Our target was a phasin protein from Rhizobiaceae: MSDVTSGQEARSVVSFFPLAWRQDLVKRSAIALDNHHGNAAIDFWRNTCRDLGAELIARGCPEEEMRLQILDFQAAVQVELLEMHRAELARG

We started from this antibody Fv: VH: QVQLQESGPGLVAPSQSLSITCTVSGFSLTRANVNWVRQPPGKGLEWLGMISKNGDTVYNSALKSRLSISKDNSKSQVFLKMNSLHTDDTARYYCARDITGTIVYWGQGTTLTVSS VL: DIVLTQSPASLSASVGETVTITCRASGNDLSTLAWYQQKQGKSPQLLVYYIEYLLDGVPSRFSGSGSGTQYSLKINSLQPDDFGSYYCQHDYFSIITFGGGTKLEIK

Structure prediction before any mutation:
């Protein structure tokens, strides 16, 4: 079961759509994070990042590349939280 | 306009309990988180805890055993209760609304003096 | 828990000077660092959120910056209205931590 012929190459941009570019996932994650607090938020975030990383590994992503993907995803979620902040400020 | 206003007893004796009410206007408590922050005279800011738009609470771990935060959405009120007061609890107490973890709107604060 | 260490604890400066106040985090930080101004006898007021964004109405002579564990608030061309205390703040999953504060006094 090789992912090189299915477009599941961990090192290939063609094989993997970056997590940070999955707009629906990033937005849902930001909303969910904003609705969890304290230990529940910590657990939610750890589980989200762990599950996404495990999915990438299972599809053949090298571990170092997987870590970079998770960092970029976390940054994208943080940008979404900023946009939510600015939208709420505009509402008053 | 977003406003928060604290109302409390002013002076209490040690070992008694504090109850402070935060009355809000200009926003719904079902859409916003409210934090409690205190500031002892001449000192810095100390976060006490928060109650979320959904009613979940998080407390400063050092004070958790003595704190309770609750709210009444229909009355636009948030309540802070603190048990077993010490003279070190003398401070100005604020309620404050955050947006995504940043406190944006502060009440004027109310002073609590704990003195025998 | 993240510890925020501000420096200096106090600072004297003249009108027209440029000053920088720093906030150091004990761990790798998220992008939620904020800065507050508190004038004597008043509530704190938000100046900067998410490291570098000025709240509407805050003069452009204020700027925030930083990354990793080091963050700064810079005030260009100090005005009389700028004297007071400044606090940094970080949010770690709804647990809020404040720095110890910096008192900015007129020289």
């Amino acid at each position: 079961m090789s992912d090189v012929t299915s477009g599941q190459e961990a090192r290939s941009v063609v094989s993997f759509f970056p997590l940070a570019w999955r707009q629906d996932l990033v937005k849902r994650s930001a909303i969910a994070l904003d609705n969890h607090h304290g230990n529940a938020a910590i657990d939610f975030w750890r589980n989200t990042c762990r599950d996404l990383g495990a999915e990438l590994i299972a599809r053949g992503c090298p571990e170092e590349e997987m870590r970079l993907q998770i960092l970029d995803f976390q940054a994208a979620v943080q940008v979404e939280l900023l946009e939510m902040h600015r939208a709420e400020l505009a509402r008053g | 306009q977003v406003q928060l206003q604290e109302s409390g007893p002013g002076l209490v004796a040690p070992s008694q309990s504090l109850s402070i009410t935060c009355t809000v206007s200009g926003f719904s408590l079902t859409r916003a988180n409210v934090n409690w922050v205190r500031q002892p005279p001449g000192k810095g800011l100390e976060w006490l805890g928060m109650i979320s738009k959904n009613g979940d609470t998080v407390y400063n771990s050092a004070l958790k055993s003595r704190l309770s935060i609750s709210k009444d959405n229909s009355k636009s009120q948030v309540f802070l209760k603190m048990n077993s007061l010490h003279t070190d609890d003398t401070a100005r107490y604020y309620c404050a609304r955050d947006i995504t973890g940043t406190i944006v709107y502060w009440g004027q604060g109310t002073t609590l003096t704990v003195s025998s | 828990d993240i510890v925020l260490t501000q420096s200096p604890a106090s600072l004297s400066a003249s009108v027209g000077e440029t000053v920088t106040i720093t906030c150091r985090a004990s761990g790798n930080d998220l992008s939620t660092l904020a800065w507050y101004q508190q004038k004597q006898g008043k509530s704190p007021q938000l100046l900067v959120y998410y490291i570098e964004y000025l709240l509407d109405g805050v003069p452009s002579r204020f700027s925030g910056s930083g990354s990793g564990t080091q963050y700064s608030l810079k005030i260009n061309s100090l005005q009389p209205d700028d004297f007071g205390s400044y606090y940094c703040q970080h949010d770690y999953f709804s647990i809020i931590t404040f720095g110890g504060g910096t008192k900015l006094e007129i020289k």

The site was mostly helical. On one side lay Leu33 to Trp45, including a loop around His37, and on the other Gln78 to Gly92. I'll mark heavy- and light-chain residues with H: and L: and leave target residues unprefixed, numbering each chain sequentially. Every structure and binding effect here was computed rather than measured. Each trial began from the best design so far, which I'll call the baseline.

In the first trial, the H:R31K/L:Y49N/L:F93T variant showed greatly reduced predicted binding. L:Tyr49, in the framework, had rested against Leu82, His85, Arg86 and Leu89, and L:Phe93, in CDR-L3, against Leu33, Ala41, Ile42 and Trp45. With small polar replacements the antibody docked differently, suggesting that these hydrophobic patches needed more cover. Neither side chain at H:31 made lasting contact.

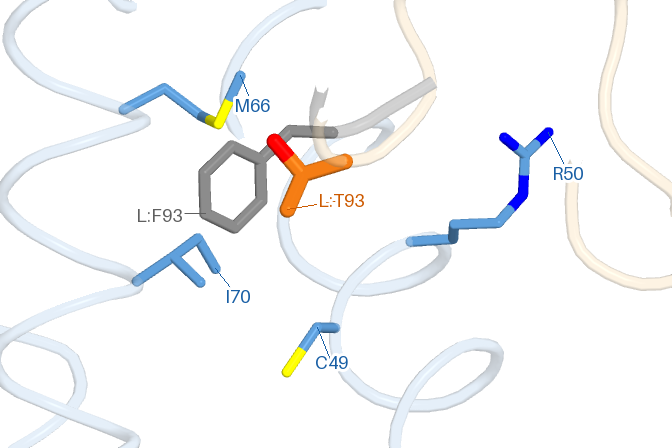
L:F93T near target Met66 and Ile70, with the old binder overlaid on the new pose, the old side chain gray, the new one orange and target residues blue. Only one of the repeated predictions is pictured each time, with dashes for its possible hydrogen bonds; some don't hold up in repeat predictions, and the text doesn't count them.

Relative to the baseline, H:R31Q/H:N54H/H:V104L was predicted to bind worse. The first two positions hardly engaged the target, while H:Leu104, in CDR-H3, kept Leu89 and reached Gly92. The cost probably lay elsewhere, in the lost salt bridges from H:Lys53 to Asp34 and from H:Arg97 to Glu88.

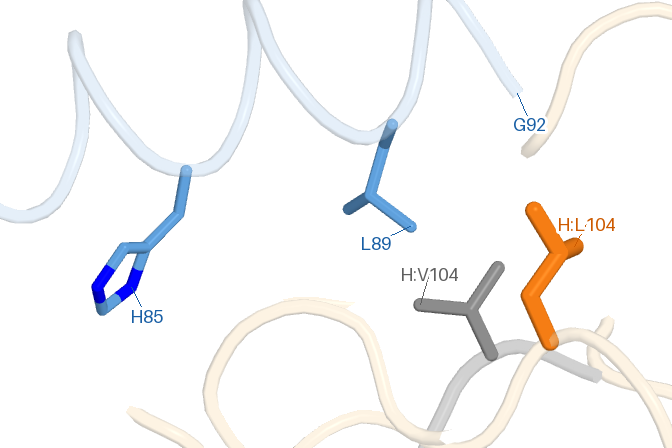
H:V104L with target His85, Leu89 and Gly92.

Introducing H:R31D/H:V104L/L:S94D sharply lowered computed affinity. No reliable pose emerged, so we had only the old contacts to go on. L:Ser94 had hydrogen-bonded to His37, and a larger, charged aspartate may have fitted poorly against that loop.

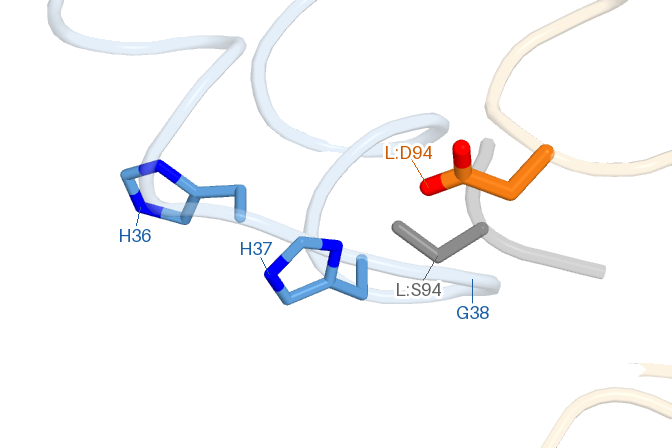
L:S94D with target His36, His37 and Gly38.

The H:I99H/L:Y50V/L:Y53V variant showed much weaker modelled binding. H:Ile99 had nestled against His85, Glu88 and Leu89, while the CDR-L2 tyrosines covered Leu82 and its neighbours. A polar ring and short valines presumably matched this helix less well. The pose changed, leaving H:His99 just brushing Asp43.

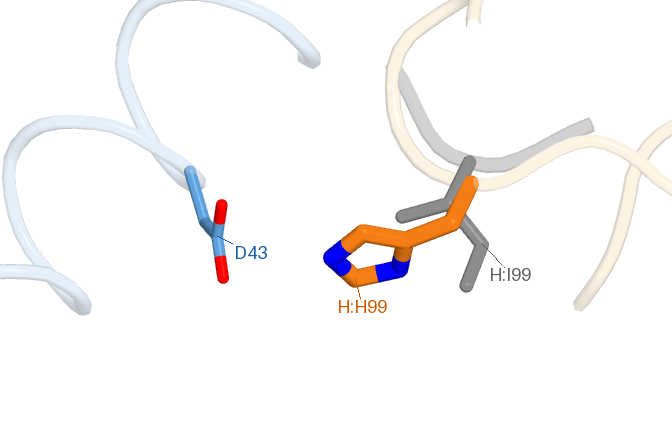
H:I99H near target Asp43, with the old binder overlaid on the new pose.

Against the baseline, H:V104G/L:T32L/L:L55F was expected to bind far worse. H:Val104 and L:Leu55 had both leaned on Leu89. Glycine offered no side chain, and phenylalanine, despite its size, only grazed that leucine, so shape seemed to matter as well as hydrophobicity. L:Leu32 found no partner, and the H:Arg97 salt bridge disappeared.

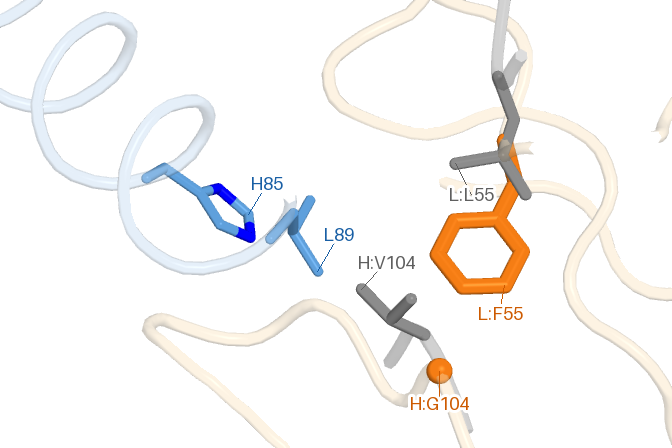
H:V104G/L:L55F with target His85 and Leu89.

Introducing H:M50F/H:T100D/L:Y50D lowered predicted affinity. H:Met50 had touched His37, H:Thr100 had hydrogen-bonded to His85, and L:Tyr50 had covered Leu82 and His85. In the altered pose, L:Asp50 paired with Arg46, but H:Asp100 sat near the similarly negative Asp43. The new salt bridge apparently did not repay the losses.

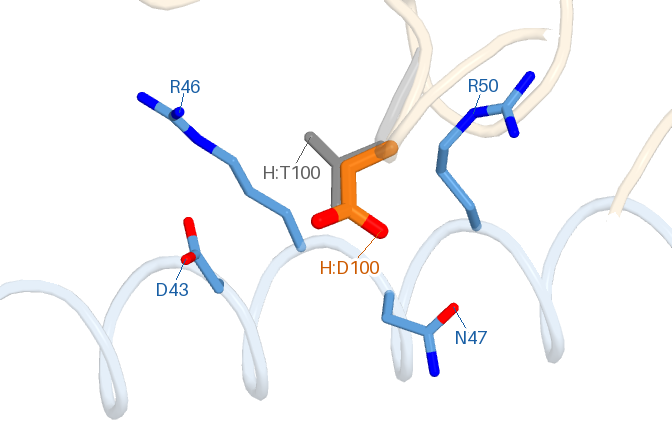
H:T100D near target Asp43, Arg46 and Arg50, with the old binder overlaid on the new pose.

The H:R97K/L:Y49H/L:Y50I variant showed greatly reduced computed binding. H:Arg97 had held both Glu88 and the backbone of Gly92. Lysine kept the charge but neither contact, perhaps for want of arginine's reach and broad hydrogen-bonding tip. L:Ile50 stayed on the helix, while L:His49 gained a hydrogen bond to His85 but let go of Leu82 and Arg86.

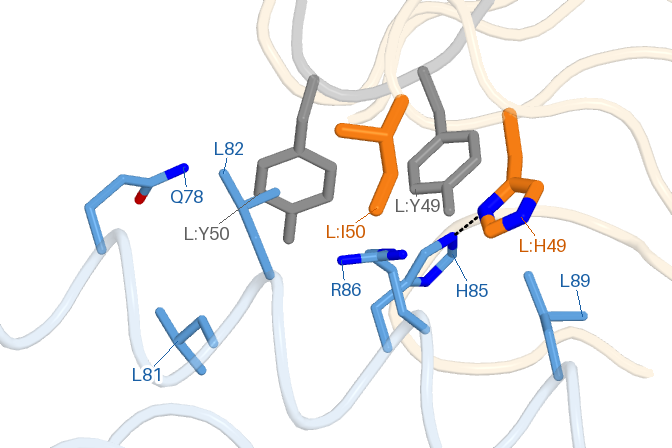
L:Y49H/L:Y50I with target Leu82, His85, Arg86 and Leu89.

Relative to the baseline, H:D56N/H:I99V/H:Y105W was predicted to bind far worse. H:Asp56 and H:Tyr105 had only skimmed the target, whereas H:Ile99 was central. Trimming it to valine may have loosened the fit around His85, but without a dependable pose the cause stayed open.

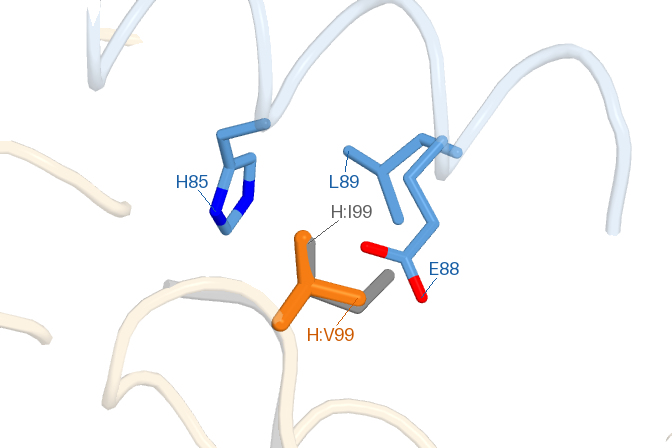
H:I99V with target His85, Glu88 and Leu89.

Introducing H:N33A/H:R97K/L:S94A greatly lowered expected affinity, and the placement was again uncertain. H:Asn33 had been marginal. Likelier explanations were the loss of the L:Ser94 hydroxyl that bonded to His37, and of the arginine that paired with Glu88.

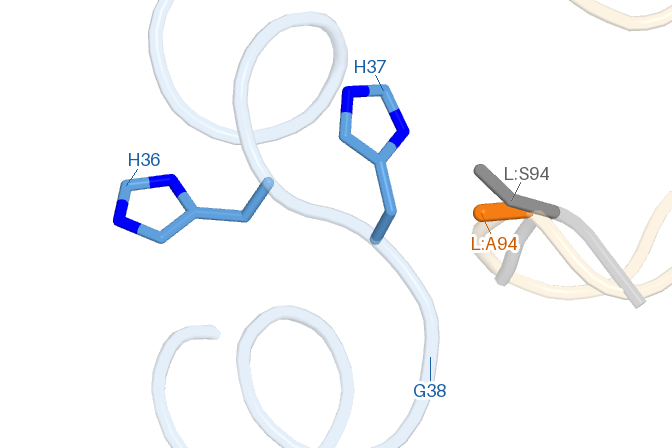
L:S94A near target His36, His37 and Gly38, with the variant overlaid on the baseline pose.

The H:Y105I/L:Y50Q/L:Y92P variant showed much poorer predicted binding, with no trustworthy docking. Glutamine removed an aromatic face from Leu82 and His85. Proline replaced the ring lying on Ile42 and, with its constrained backbone, may also have distorted CDR-L3. Our baseline was therefore still the starting design.

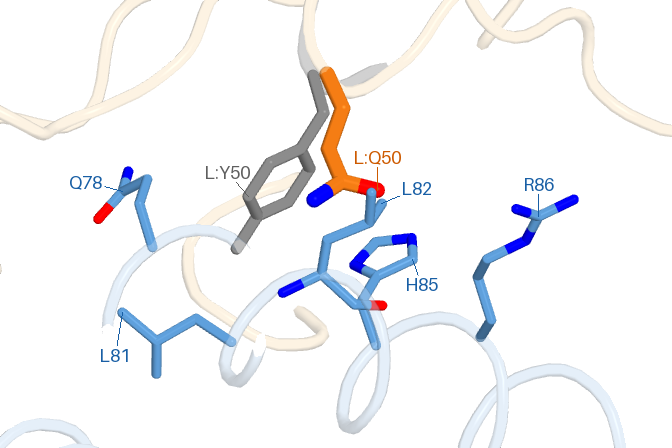
L:Y50Q near target Leu81, Leu82 and His85, with the variant overlaid on the baseline pose.

Compared with that baseline, L:D29E/L:Y53N/L:Y92R was predicted to bind better. L:Asn53 stayed against Leu82 and now hydrogen-bonded to Arg86, a natural partner for its amide oxygen. L:Glu29 only brushed Gln74, but next door in CDR-L1, L:Leu30 settled onto Leu33, Trp45 and Gln78 as L:Ser31 eased off Gln78. These gains plausibly outweighed L:Arg92 leaving Ile42 and approaching the positive Arg46. All three substitutions entered the baseline.

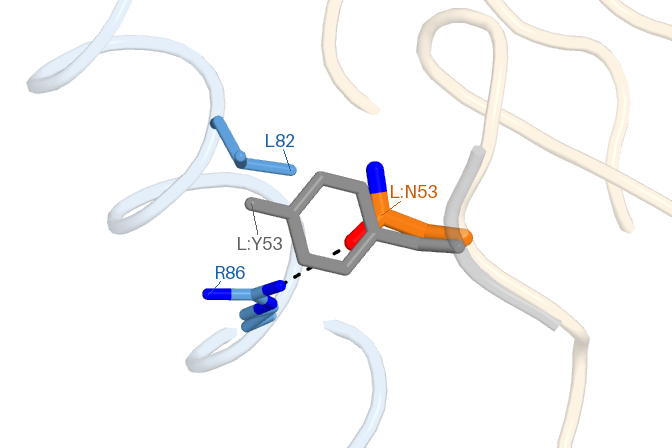
L:Y53N with target Leu82 and Arg86.

Introducing H:R31D/H:N33H/L:R92Y sharply lowered modelled affinity. In the new baseline, H:Arg31 of CDR-H1 had formed a salt bridge with Glu88, albeit near Arg91, and aspartate could not preserve that pairing. The antibody shifted, putting H:His33 against Arg50 and Asp51, and L:Tyr92 against Arg67. The charge reversal was a reasonable suspect, though it was not tested alone.

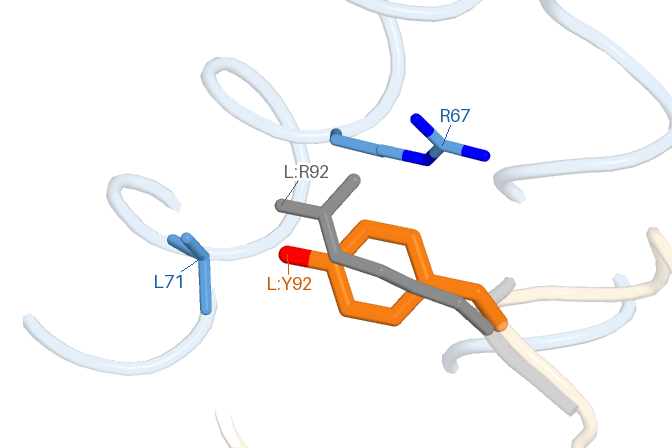
L:R92Y near target Arg67 and Leu71, with the old binder overlaid on the new pose.

The H:T100D/H:Y105P/L:T32S variant showed far weaker computed binding. H:Asp100 lost threonine's hydrogen bond to His85 and lay close to Asp34, where repulsion was likely. H:Pro105 gave up tyrosine's contact with Gly92, and L:Leu55 came off Leu89. At L:32, the faint contact with Gln78 was unchanged.

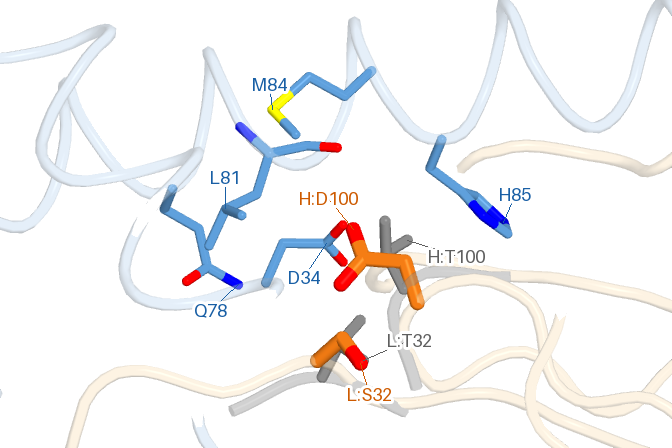
H:T100D/L:T32S with target Asp34, Gln78 and His85.

Relative to the baseline, H:D56T/H:Y105H/L:L30V was expected to bind worse. L:Leu30 had spanned Leu33, Trp45, Val77 and Gln78, but valine, seemingly too short, retained only Trp45. H:Thr56 moved against His37 as H:Met50 left it, H:His105 missed Gly92, and both L:Tyr49 and L:Leu55 lost Leu89.

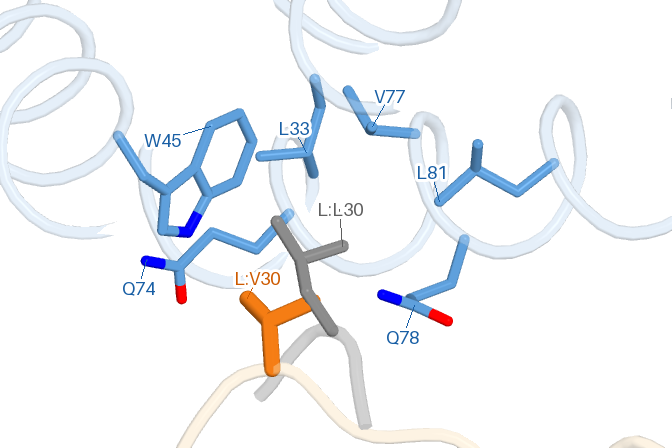
L:L30V with target Leu33, Trp45, Val77 and Gln78.

Introducing H:N33H/L:D91N/L:R92Y raised predicted affinity, and this variant became the baseline. Where asparagine had merely grazed His37, H:His33 lay against it and hydrogen-bonded to the side chain and backbone of Asp34. Nearby, H:Asn54 gained a hydrogen bond to Asn35. Restoring L:Tyr92 recovered Ile42 and removed the positive charge beside Arg46. Recall that H:N33H/L:R92Y had fared badly alongside H:R31D, so keeping H:Arg31, neutralizing L:Asp91, or both, apparently mattered. The contacts could not explain a role for L:91, which had no stable target partner before or after.

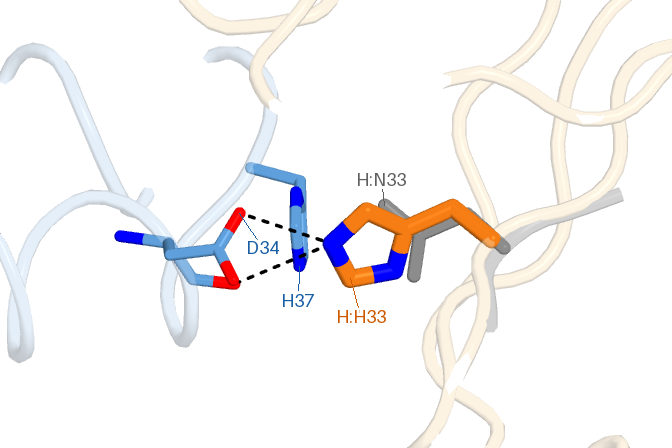
H:N33H with target Asp34 and His37.

The H:K53T/H:T100E/L:L30G variant showed greatly reduced predicted binding. Asp34 lost its salt bridge to H:Lys53 of CDR-H2 and its hydrogen bonds to H:His33. It also acquired a probably repulsive neighbour in H:Glu100, although that glutamate still bonded to His85. Glycine at L:30, meanwhile, gave up leucine's hold on Leu33 and Trp45.

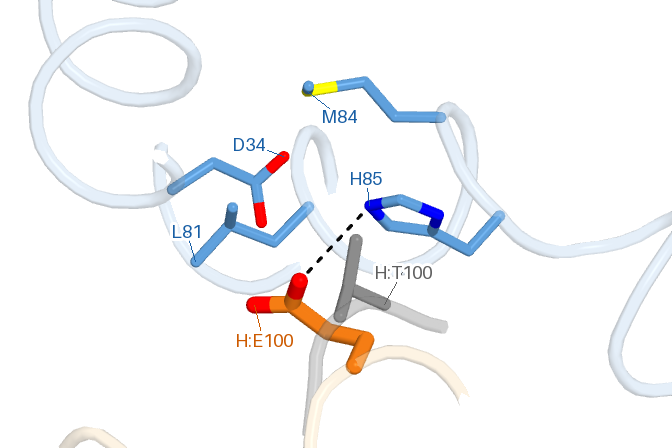
H:T100E with target Asp34, Met84 and His85.

The best design overall thus carried H:N33H/L:D29E/L:Y53N/L:D91N and was predicted to bind far better than the start: VH: QVQLQESGPGLVAPSQSLSITCTVSGFSLTRAHVNWVRQPPGKGLEWLGMISKNGDTVYNSALKSRLSISKDNSKSQVFLKMNSLHTDDTARYYCARDITGTIVYWGQGTTLTVSS VL: DIVLTQSPASLSASVGETVTITCRASGNELSTLAWYQQKQGKSPQLLVYYIENLLDGVPSRFSGSGSGTQYSLKINSLQPDDFGSYYCQHNYFSIITFGGGTKLEIK

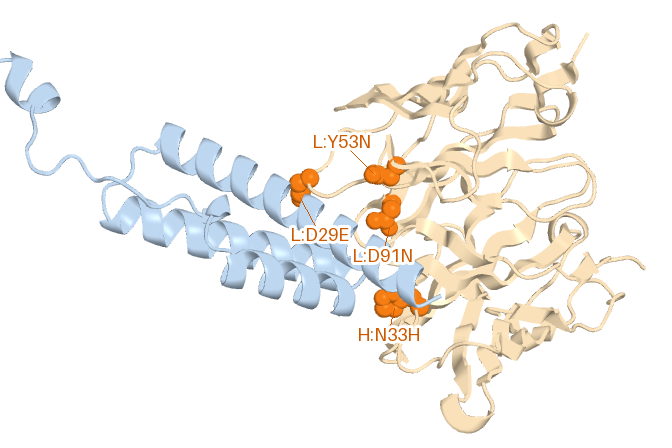
The whole final complex, with the target pale blue, the binder pale orange and side chains that differ from the start as orange spheres.

So what did this target want? Because substitutions always came in groups, the preferences at single positions remained inferences. Along the helix from Leu82 to Leu89, the predictions favored broad nonpolar cover, with tyrosines at L:49 and L:50 and aliphatic side chains at H:Ile99 and L:Leu55. Polar partners bordered that cover: H:Arg97 for Glu88, L:Asn53 for Arg86 and the neutral H:Thr100 for His85.

On the patch around Leu33, Ile42 and Trp45, they favored aromatic rings at L:92 and L:93 and the full reach of leucine at L:30. Around Asp34 and His37, they favored the positive H:Lys53 and hydrogen bonding from H:His33 and the small L:Ser94.

The changes to avoid, on these predictions, were acids at H:100, lysine in place of H:Arg97, and shrinking the side chains that covered either hydrophobic surface.